Client: What is the starting design, and how does it sit on its target?

The target is a DUF1540 domain-containing protein from Cellulomonas: MSTLADLPAITECSVAGCSYNHDHACGAAAITVGAAGSDAQCATFIPLNIKGGLDRVISHVGACQRVDCTHNHSLECGADSIRVGSGHDAADCLTYAKA

The starting design is a 94-residue minibinder: SYPDELLNLLARVMKKVKGQAGARKLVFLMLNAVLFIESKIDAGEKFSDSDKAVLRYQAKMIRKIYDDDGLEKNPELKRAFNLNMKIIDEALAQ

Here is the predicted structure of the unmutated complex.
Amino acid sequence: MSTLADLPAITECSVAGCSYNHDHACGAAAITVGAAGSDAQCATFIPLNIKGGLDRVISHVGACQRVDCTHNHSLECGADSIRVGSGHDAADCLTYAKA
Amino acid sequence: SYPDELLNLLARVMKKVKGQAGARKLVFLMLNAVLFIESKIDAGEKFSDSDKAVLRYQAKMIRKIYDDDGLEKNPELKRAFNLNMKIIDEALAQ
């Protein structure tokens, strides 16, 4: 997926309850950061007690709906990489920086 | 194959929906599901009950976004959605 390689990687996800979380790495090829919630919520989060998704993939931020983030450029993330963890929501982009 | 056909279609649509938040979210949700299915097929692995539970949840998310944002009006997204649901349904039948 050459177009995904140009988007920021997710270097860590600490949300162990997500079905995509494989030992602190995301098993989704691409995530979307959504507009909902008080923080920049991961909209790809699957709240099951069971694991799925890809075991060995570099996950990327495919889209970001938080237009108020300093890293957001036309609904894409311009950060070098991001981390996902629990904030005010179950799964948030911890790299979010309000402009 | 159906997964390869969908992957090619998603690559084309991804560029066209840049700047359309709901459409891009749908494209990436479908990409996650088809890549997971393809990885199992390529490895010669079967779909476990756990795999199927995650796929059902993914299908529910895909359907909701497709319906909520009226994305059936986009012919390429409609085609991608139909292929994606067919691929998921076939995986769930195994």

Consultant: All structures and outcomes here are computed, with binding judged from modelled interfaces rather than measured. The binder rests mainly on target loops. On its helix 2, A21 touches target Q65, R24 forms a salt bridge with target E76, F28 lies against target L4, A30 and G62, and N32 hydrogen-bonds to the backbone of target A29 and A30. On helix 3, V54, Y57 and M61 cover the target from T44 to G52, while Q58 hydrogen-bonds to target Y20.

Client: What do the binder mutations Q20W and Q58Y do in the first trial?

Consultant: Predicted affinity is lower. W20 only grazes target L75, as the glutamine does. Y58 keeps the hydrogen bond to target Y20 and adds packing there and on I46, but binder V54 loses target G52. The extra bulk may disturb the fit, though neither mutation is isolated.

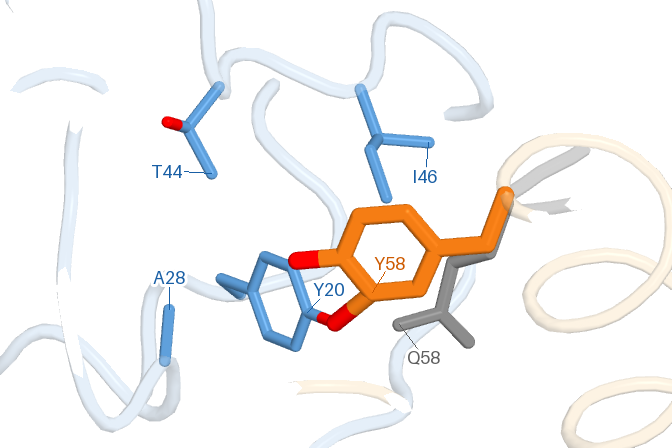
Q58Y is shown with target Y20 and I46, with the old side chain gray, the new one orange and target residues blue. Throughout, dashed lines are the polar contacts of just the one model drawn; some don't hold up in repeat predictions, and the text doesn't count them.

Client: What about K18R with K25R?

Consultant: Predicted binding is essentially unchanged. R18, in a loop, preserves the salt bridge to target E76 and reaches M1. R25 stays on target T32 and adds a hydrogen bond to the A43 backbone. Both keep their positive charge, and the added contacts bring no clear benefit, so the start remains the working design.

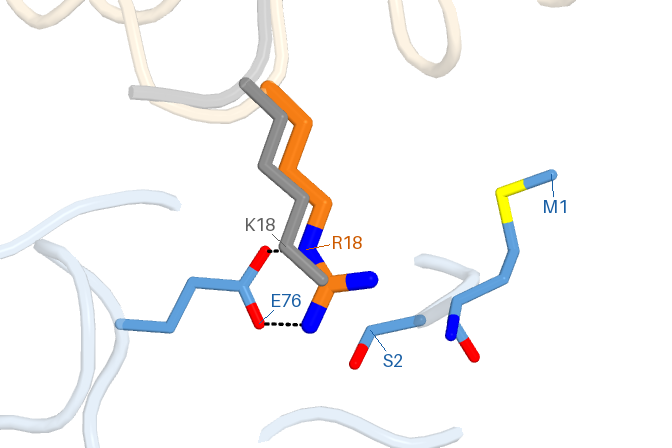
K18R is shown with target M1, S2 and E76.

Client: And F28V with S50Y?

Consultant: The predicted effect is strongly negative. V28 touches target A30, I31 and G62 but cannot reach L4. On helix 3, Y50 packs against target I50, which serine hardly meets. Losing the large ring at 28 is a plausible cause, although the tyrosine may contribute.

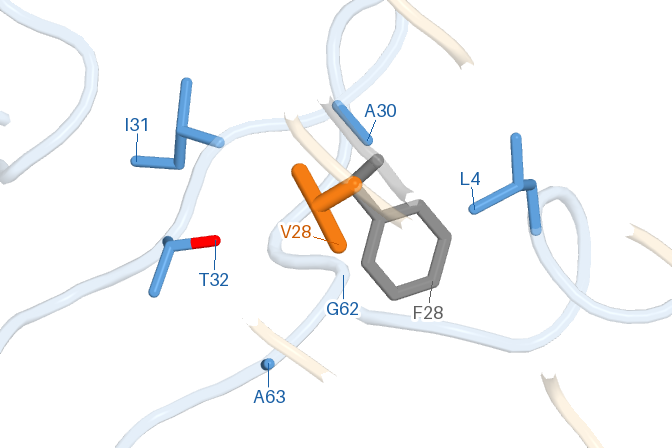
F28V is shown with target L4, A30, I31 and G62.

Client: How do F28L and V54K fare?

Consultant: They are expected to reduce affinity. L28 lies on target G62 and A63, giving up L4 and A30. K54 trades target I50 for Y20 and I46, bringing a charge into largely nonpolar surroundings. Either could be costly.

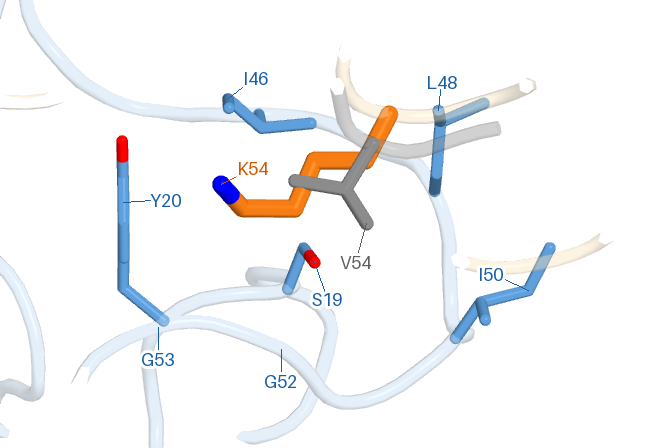
V54K is shown with target Y20, I46, I50 and G52.

Client: What happens with N32Q and Y57D?

Consultant: Predicted binding is sharply reduced. No reliable bound arrangement emerges, so the new contacts are unknown. Glutamine may be too long for the asparagine's bonds to the target backbone, and aspartate is a poor substitute for a ring lying on target I46, P47 and L48.

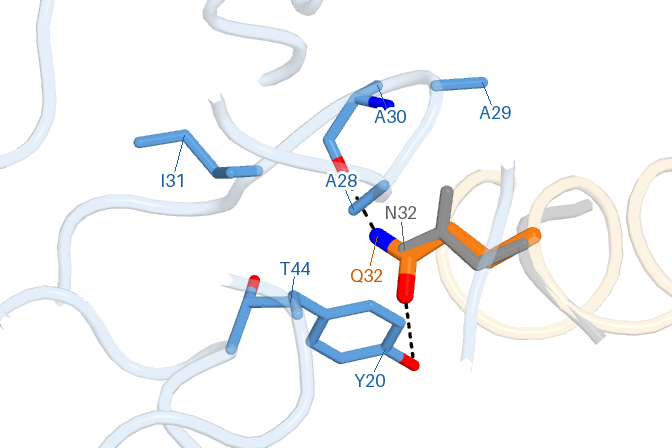
N32Q is shown with target A28, A29 and A30.

Client: And L29F with S50D?

Consultant: Predicted affinity is higher. L29, on helix 2, has no consistent target contact, whereas F29 reaches target T44, which binder M61 now leaves. D50 packs on target I50, and binder R24 adds packing against target E76. The ring may fill unused space, though the credit belongs to the pair. Both mutations enter the working design.

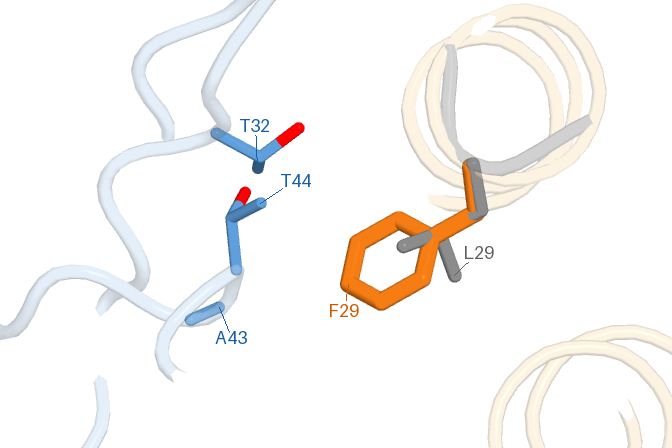
L29F is shown with target T32, A43 and T44.

Client: From there, what do F29V and L35I do?

Consultant: They are predicted to diminish binding greatly. V29 loses target T44, and binder R24 and F28 give up some packing. On the same helix, I35 gains contact with target L54, evidently without compensating. This fits a need for reach at 29, though two branched side chains may also suit the helix poorly.

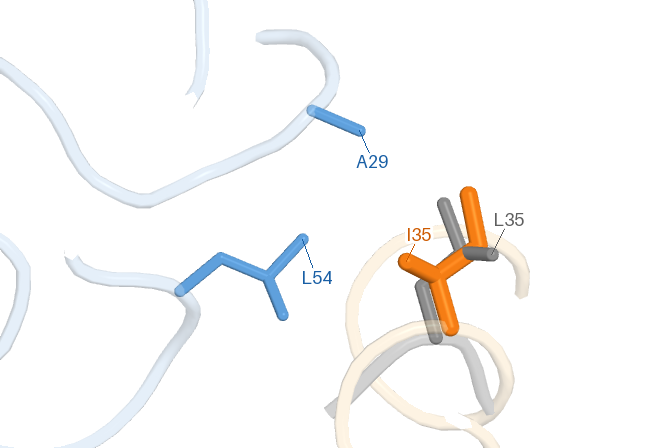
L35I is shown with target A29 and L54.

Client: What about F28Q and L31F?

Consultant: The predicted effect is negative. Q28 retains only target G62, losing L4, A30 and A63. F31 finds target A29, where leucine only brushes L4. A ring at 31 apparently cannot make up for a polar side chain on the hydrophobic patch under 28.

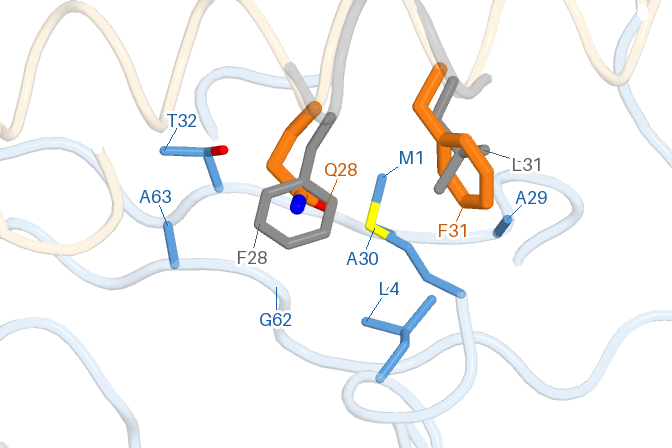
F28Q and L31F are shown with target L4, A29, A30 and G62.

Client: How does F28Y with Y57L compare?

Consultant: Predicted affinity is about level. Y28 keeps a ring against target L4, A30 and G62. L57 touches only target L48, while binder Q58 picks up I46. The aromatic swap seems tolerated, as does a smaller hydrophobic residue at 57, but neither is carried forward.

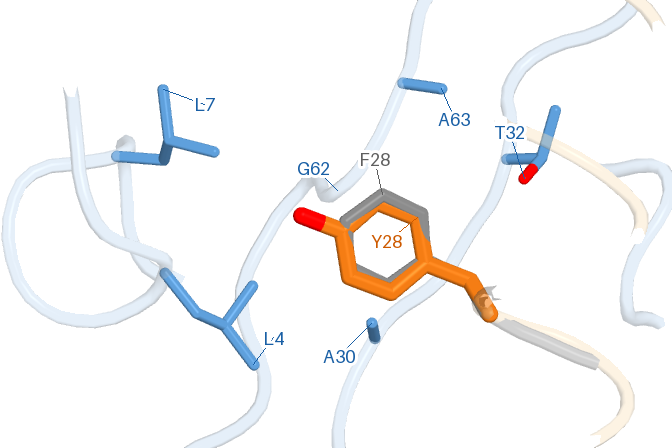
F28Y is shown with target L4, A30 and G62.

Client: And Q20E with D50N?

Consultant: The predicted effect is neutral. E20 stays at the fringe of target L75, and N50 packs on target I50 as aspartate does. That suggests the negative charge at 50 is not essential. The working design keeps Q20 and D50.

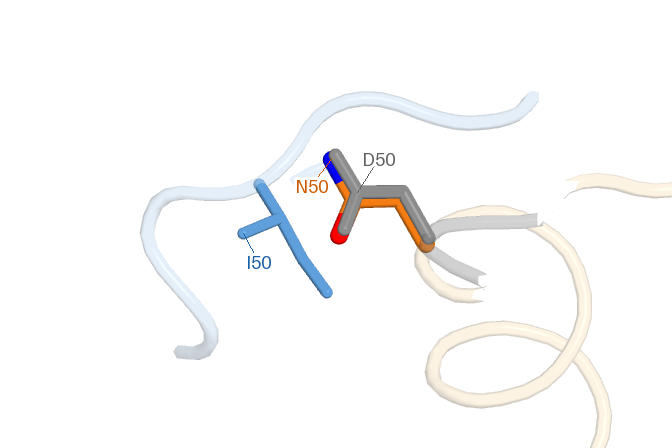
D50N is shown with target I50.

Client: What comes of N32Y and D51E?

Consultant: This pair is expected to reduce affinity substantially. Y32 packs on target Y20, A28 and G53 and bonds to the G53 backbone, but forfeits the hydrogen bonds to A29 and A30. E51, like aspartate, scarcely meets target K51. The lost backbone bonds are the likelier cause, suggesting that added packing cannot replace a well-placed small amide.

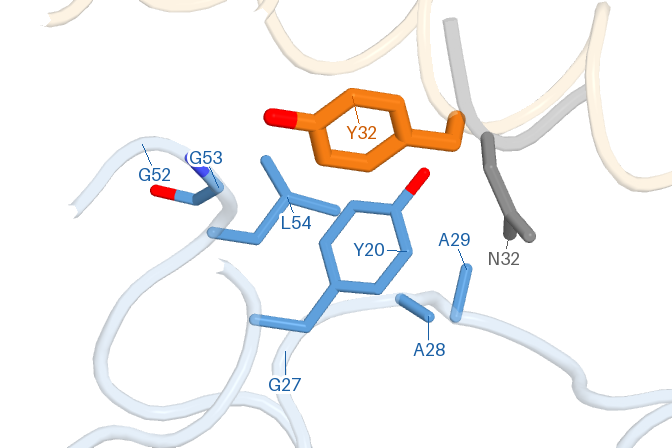
N32Y is shown with target Y20, A28, A29 and G53.

Client: What about Q20H with K25R?

Consultant: Predicted affinity is much lower. H20 still only skims target L75, and R25 stays on target T32, this time with no bond to A43. Binder R24 loses packing on target A63 and E76. K25R appears in an earlier neutral pair, and these contacts do not readily explain so large a drop.

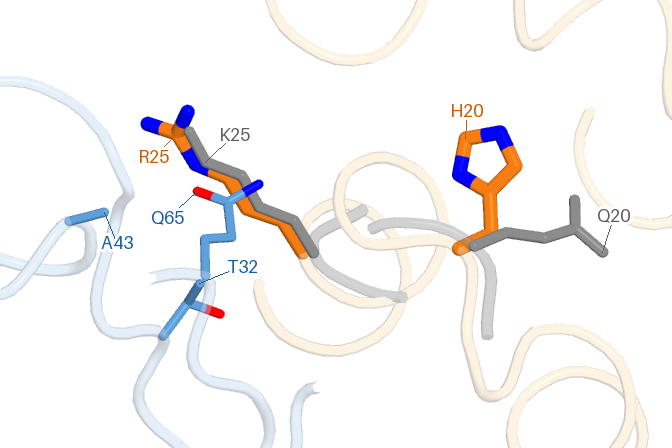
K25R and Q20H are shown with target T32, A43 and Q65.

Client: And M14F with L92I?

Consultant: These are predicted to boost binding. F14, on helix 1, packs against target M1, where the binder's methionine has no stable contact. Position 92, on helix 4, makes no steady contact either way. Binder A21 also gains target L75, and Q58 gains target I46. The new hydrophobic contact is the more direct explanation, though an indirect effect of I92 is possible. Both join the working design.

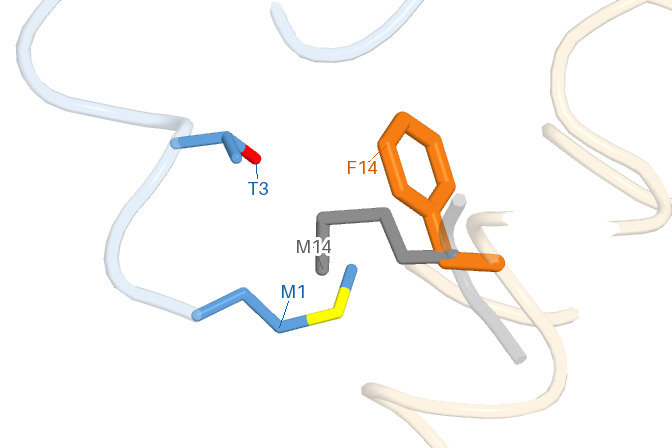
M14F is shown with target M1 and T3.

Client: What do L10H and A21Q do to that design?

Consultant: Predicted binding is greatly reduced. Q21 still packs on target Q65 and L75, but a bond to the Q65 backbone replaces the one made by alanine's own backbone. Neither residue at 10 holds a target contact. Crowding at 21 or a less stable helix 1 is conceivable, but the contacts leave the cause unclear.

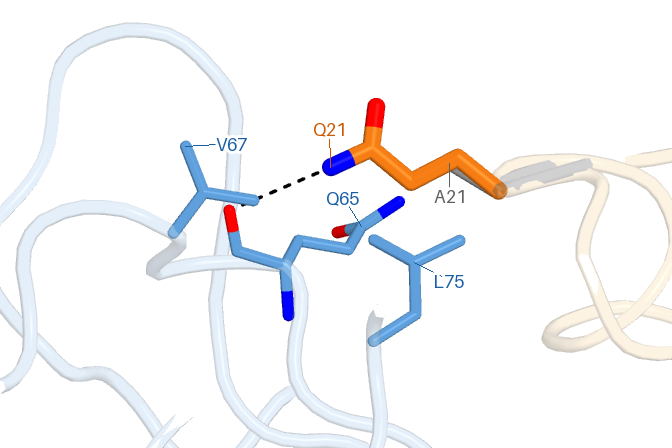
A21Q is shown with target Q65, V67 and L75.

Client: How about K25T and F28Y?

Consultant: Predicted binding is about the same. T25 keeps target T32 and hydrogen-bonds to Q65, so a positive charge at 25 looks dispensable. Y28 holds target L4, A30 and G62 and adds M1, while binder F29 loses target A43. Tyrosine again seems an adequate substitute, and the working design stays as it is.

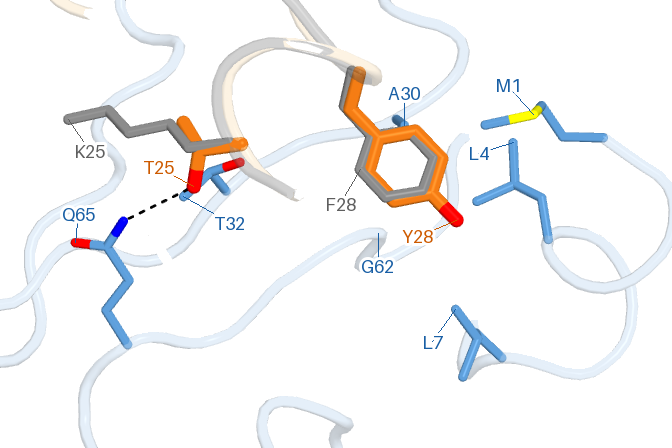
F28Y and K25T are shown with target L4, A30, T32 and Q65.

Client: And F29M with Q58E?

Consultant: The predicted effect is negative, and large. M29 leaves target A43 and T44 for Y20. E58 retains glutamine's contacts with target Y20 and I46 but puts a charge beside them. Losing the ring's packing would fit the F29V trial, although that charge could also hurt.

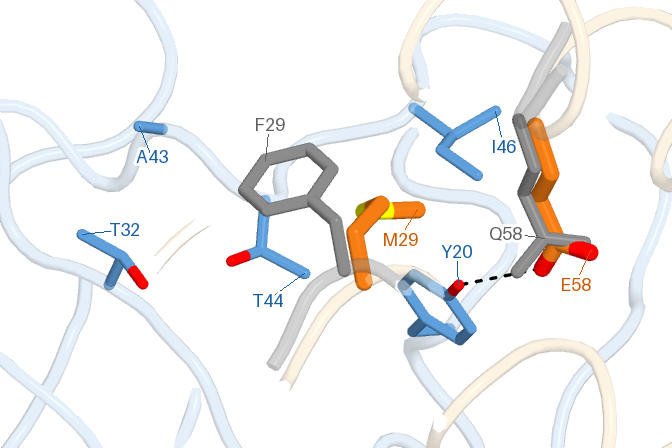
F29M and Q58E are shown with target Y20, A43, T44 and I46.

Client: What about R24G with F28H?

Consultant: Predicted affinity is far lower. G24 loses the salt bridge to target E76, the hydrogen bond to the G62 backbone and the packing on A63, and glycine also tends to weaken helices. H28 bonds to target T32 but misses L4. Binder K18 pairs with target E76 instead, apparently too little to offset these losses.

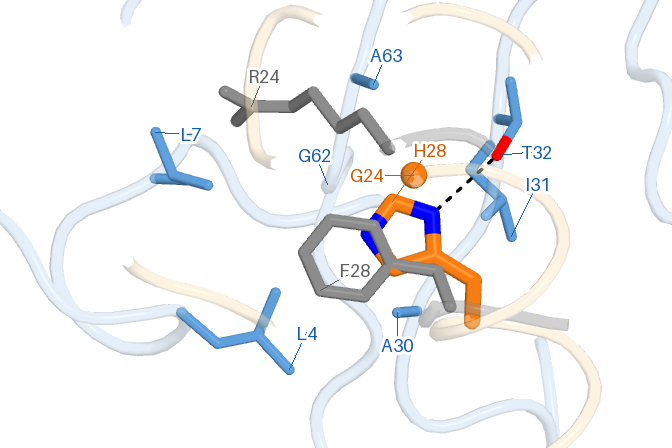
F28H and R24G are shown with target L4, A30, T32 and G62.

Client: Which design is best overall?

Consultant: The one carrying M14F, L29F, S50D and L92I. Its predicted affinity is much higher than the start's, and its interface is modelled with confidence.

Its sequence is: SYPDELLNLLARVFKKVKGQAGARKLVFFMLNAVLFIESKIDAGEKFSDDDKAVLRYQAKMIRKIYDDDGLEKNPELKRAFNLNMKIIDEAIAQ

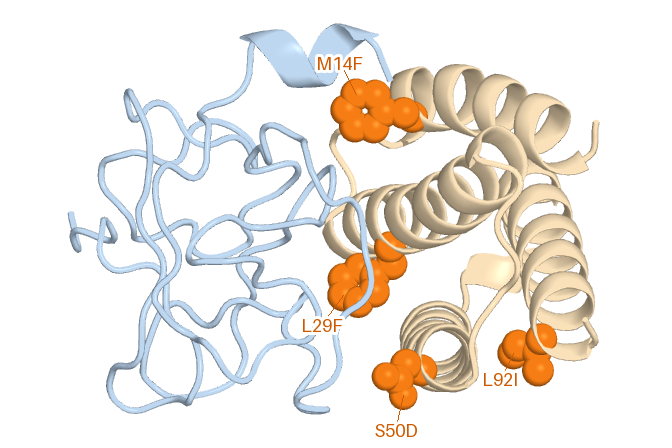
The final complex is shown with the target pale blue, the binder pale orange and side chains that differ from the start as orange spheres.

Client: So what does this target want from a binder?

Consultant: Mutations come in pairs, so single-position preferences are inferences. The predictions favor an interface centered on helix 2, with phenylalanine or tyrosine at 28 reaching target L4, phenylalanine at 29 against target A43 and T44, asparagine at 32 bonding to the target backbone, and arginine at 24 engaging target E76 and G62. They also favor phenylalanine at 14 on target M1, and keeping alanine at 21.

On helix 3, they favor hydrophobic residues at 54 and 57 along target I46 to G52, glutamine at 58 beside target Y20, and aspartate or asparagine at 50. The changes to avoid are smaller or more polar replacements at 28, losing the ring at 29, a longer side chain at 32, glycine at 24, and charges at 54, 57 or 58.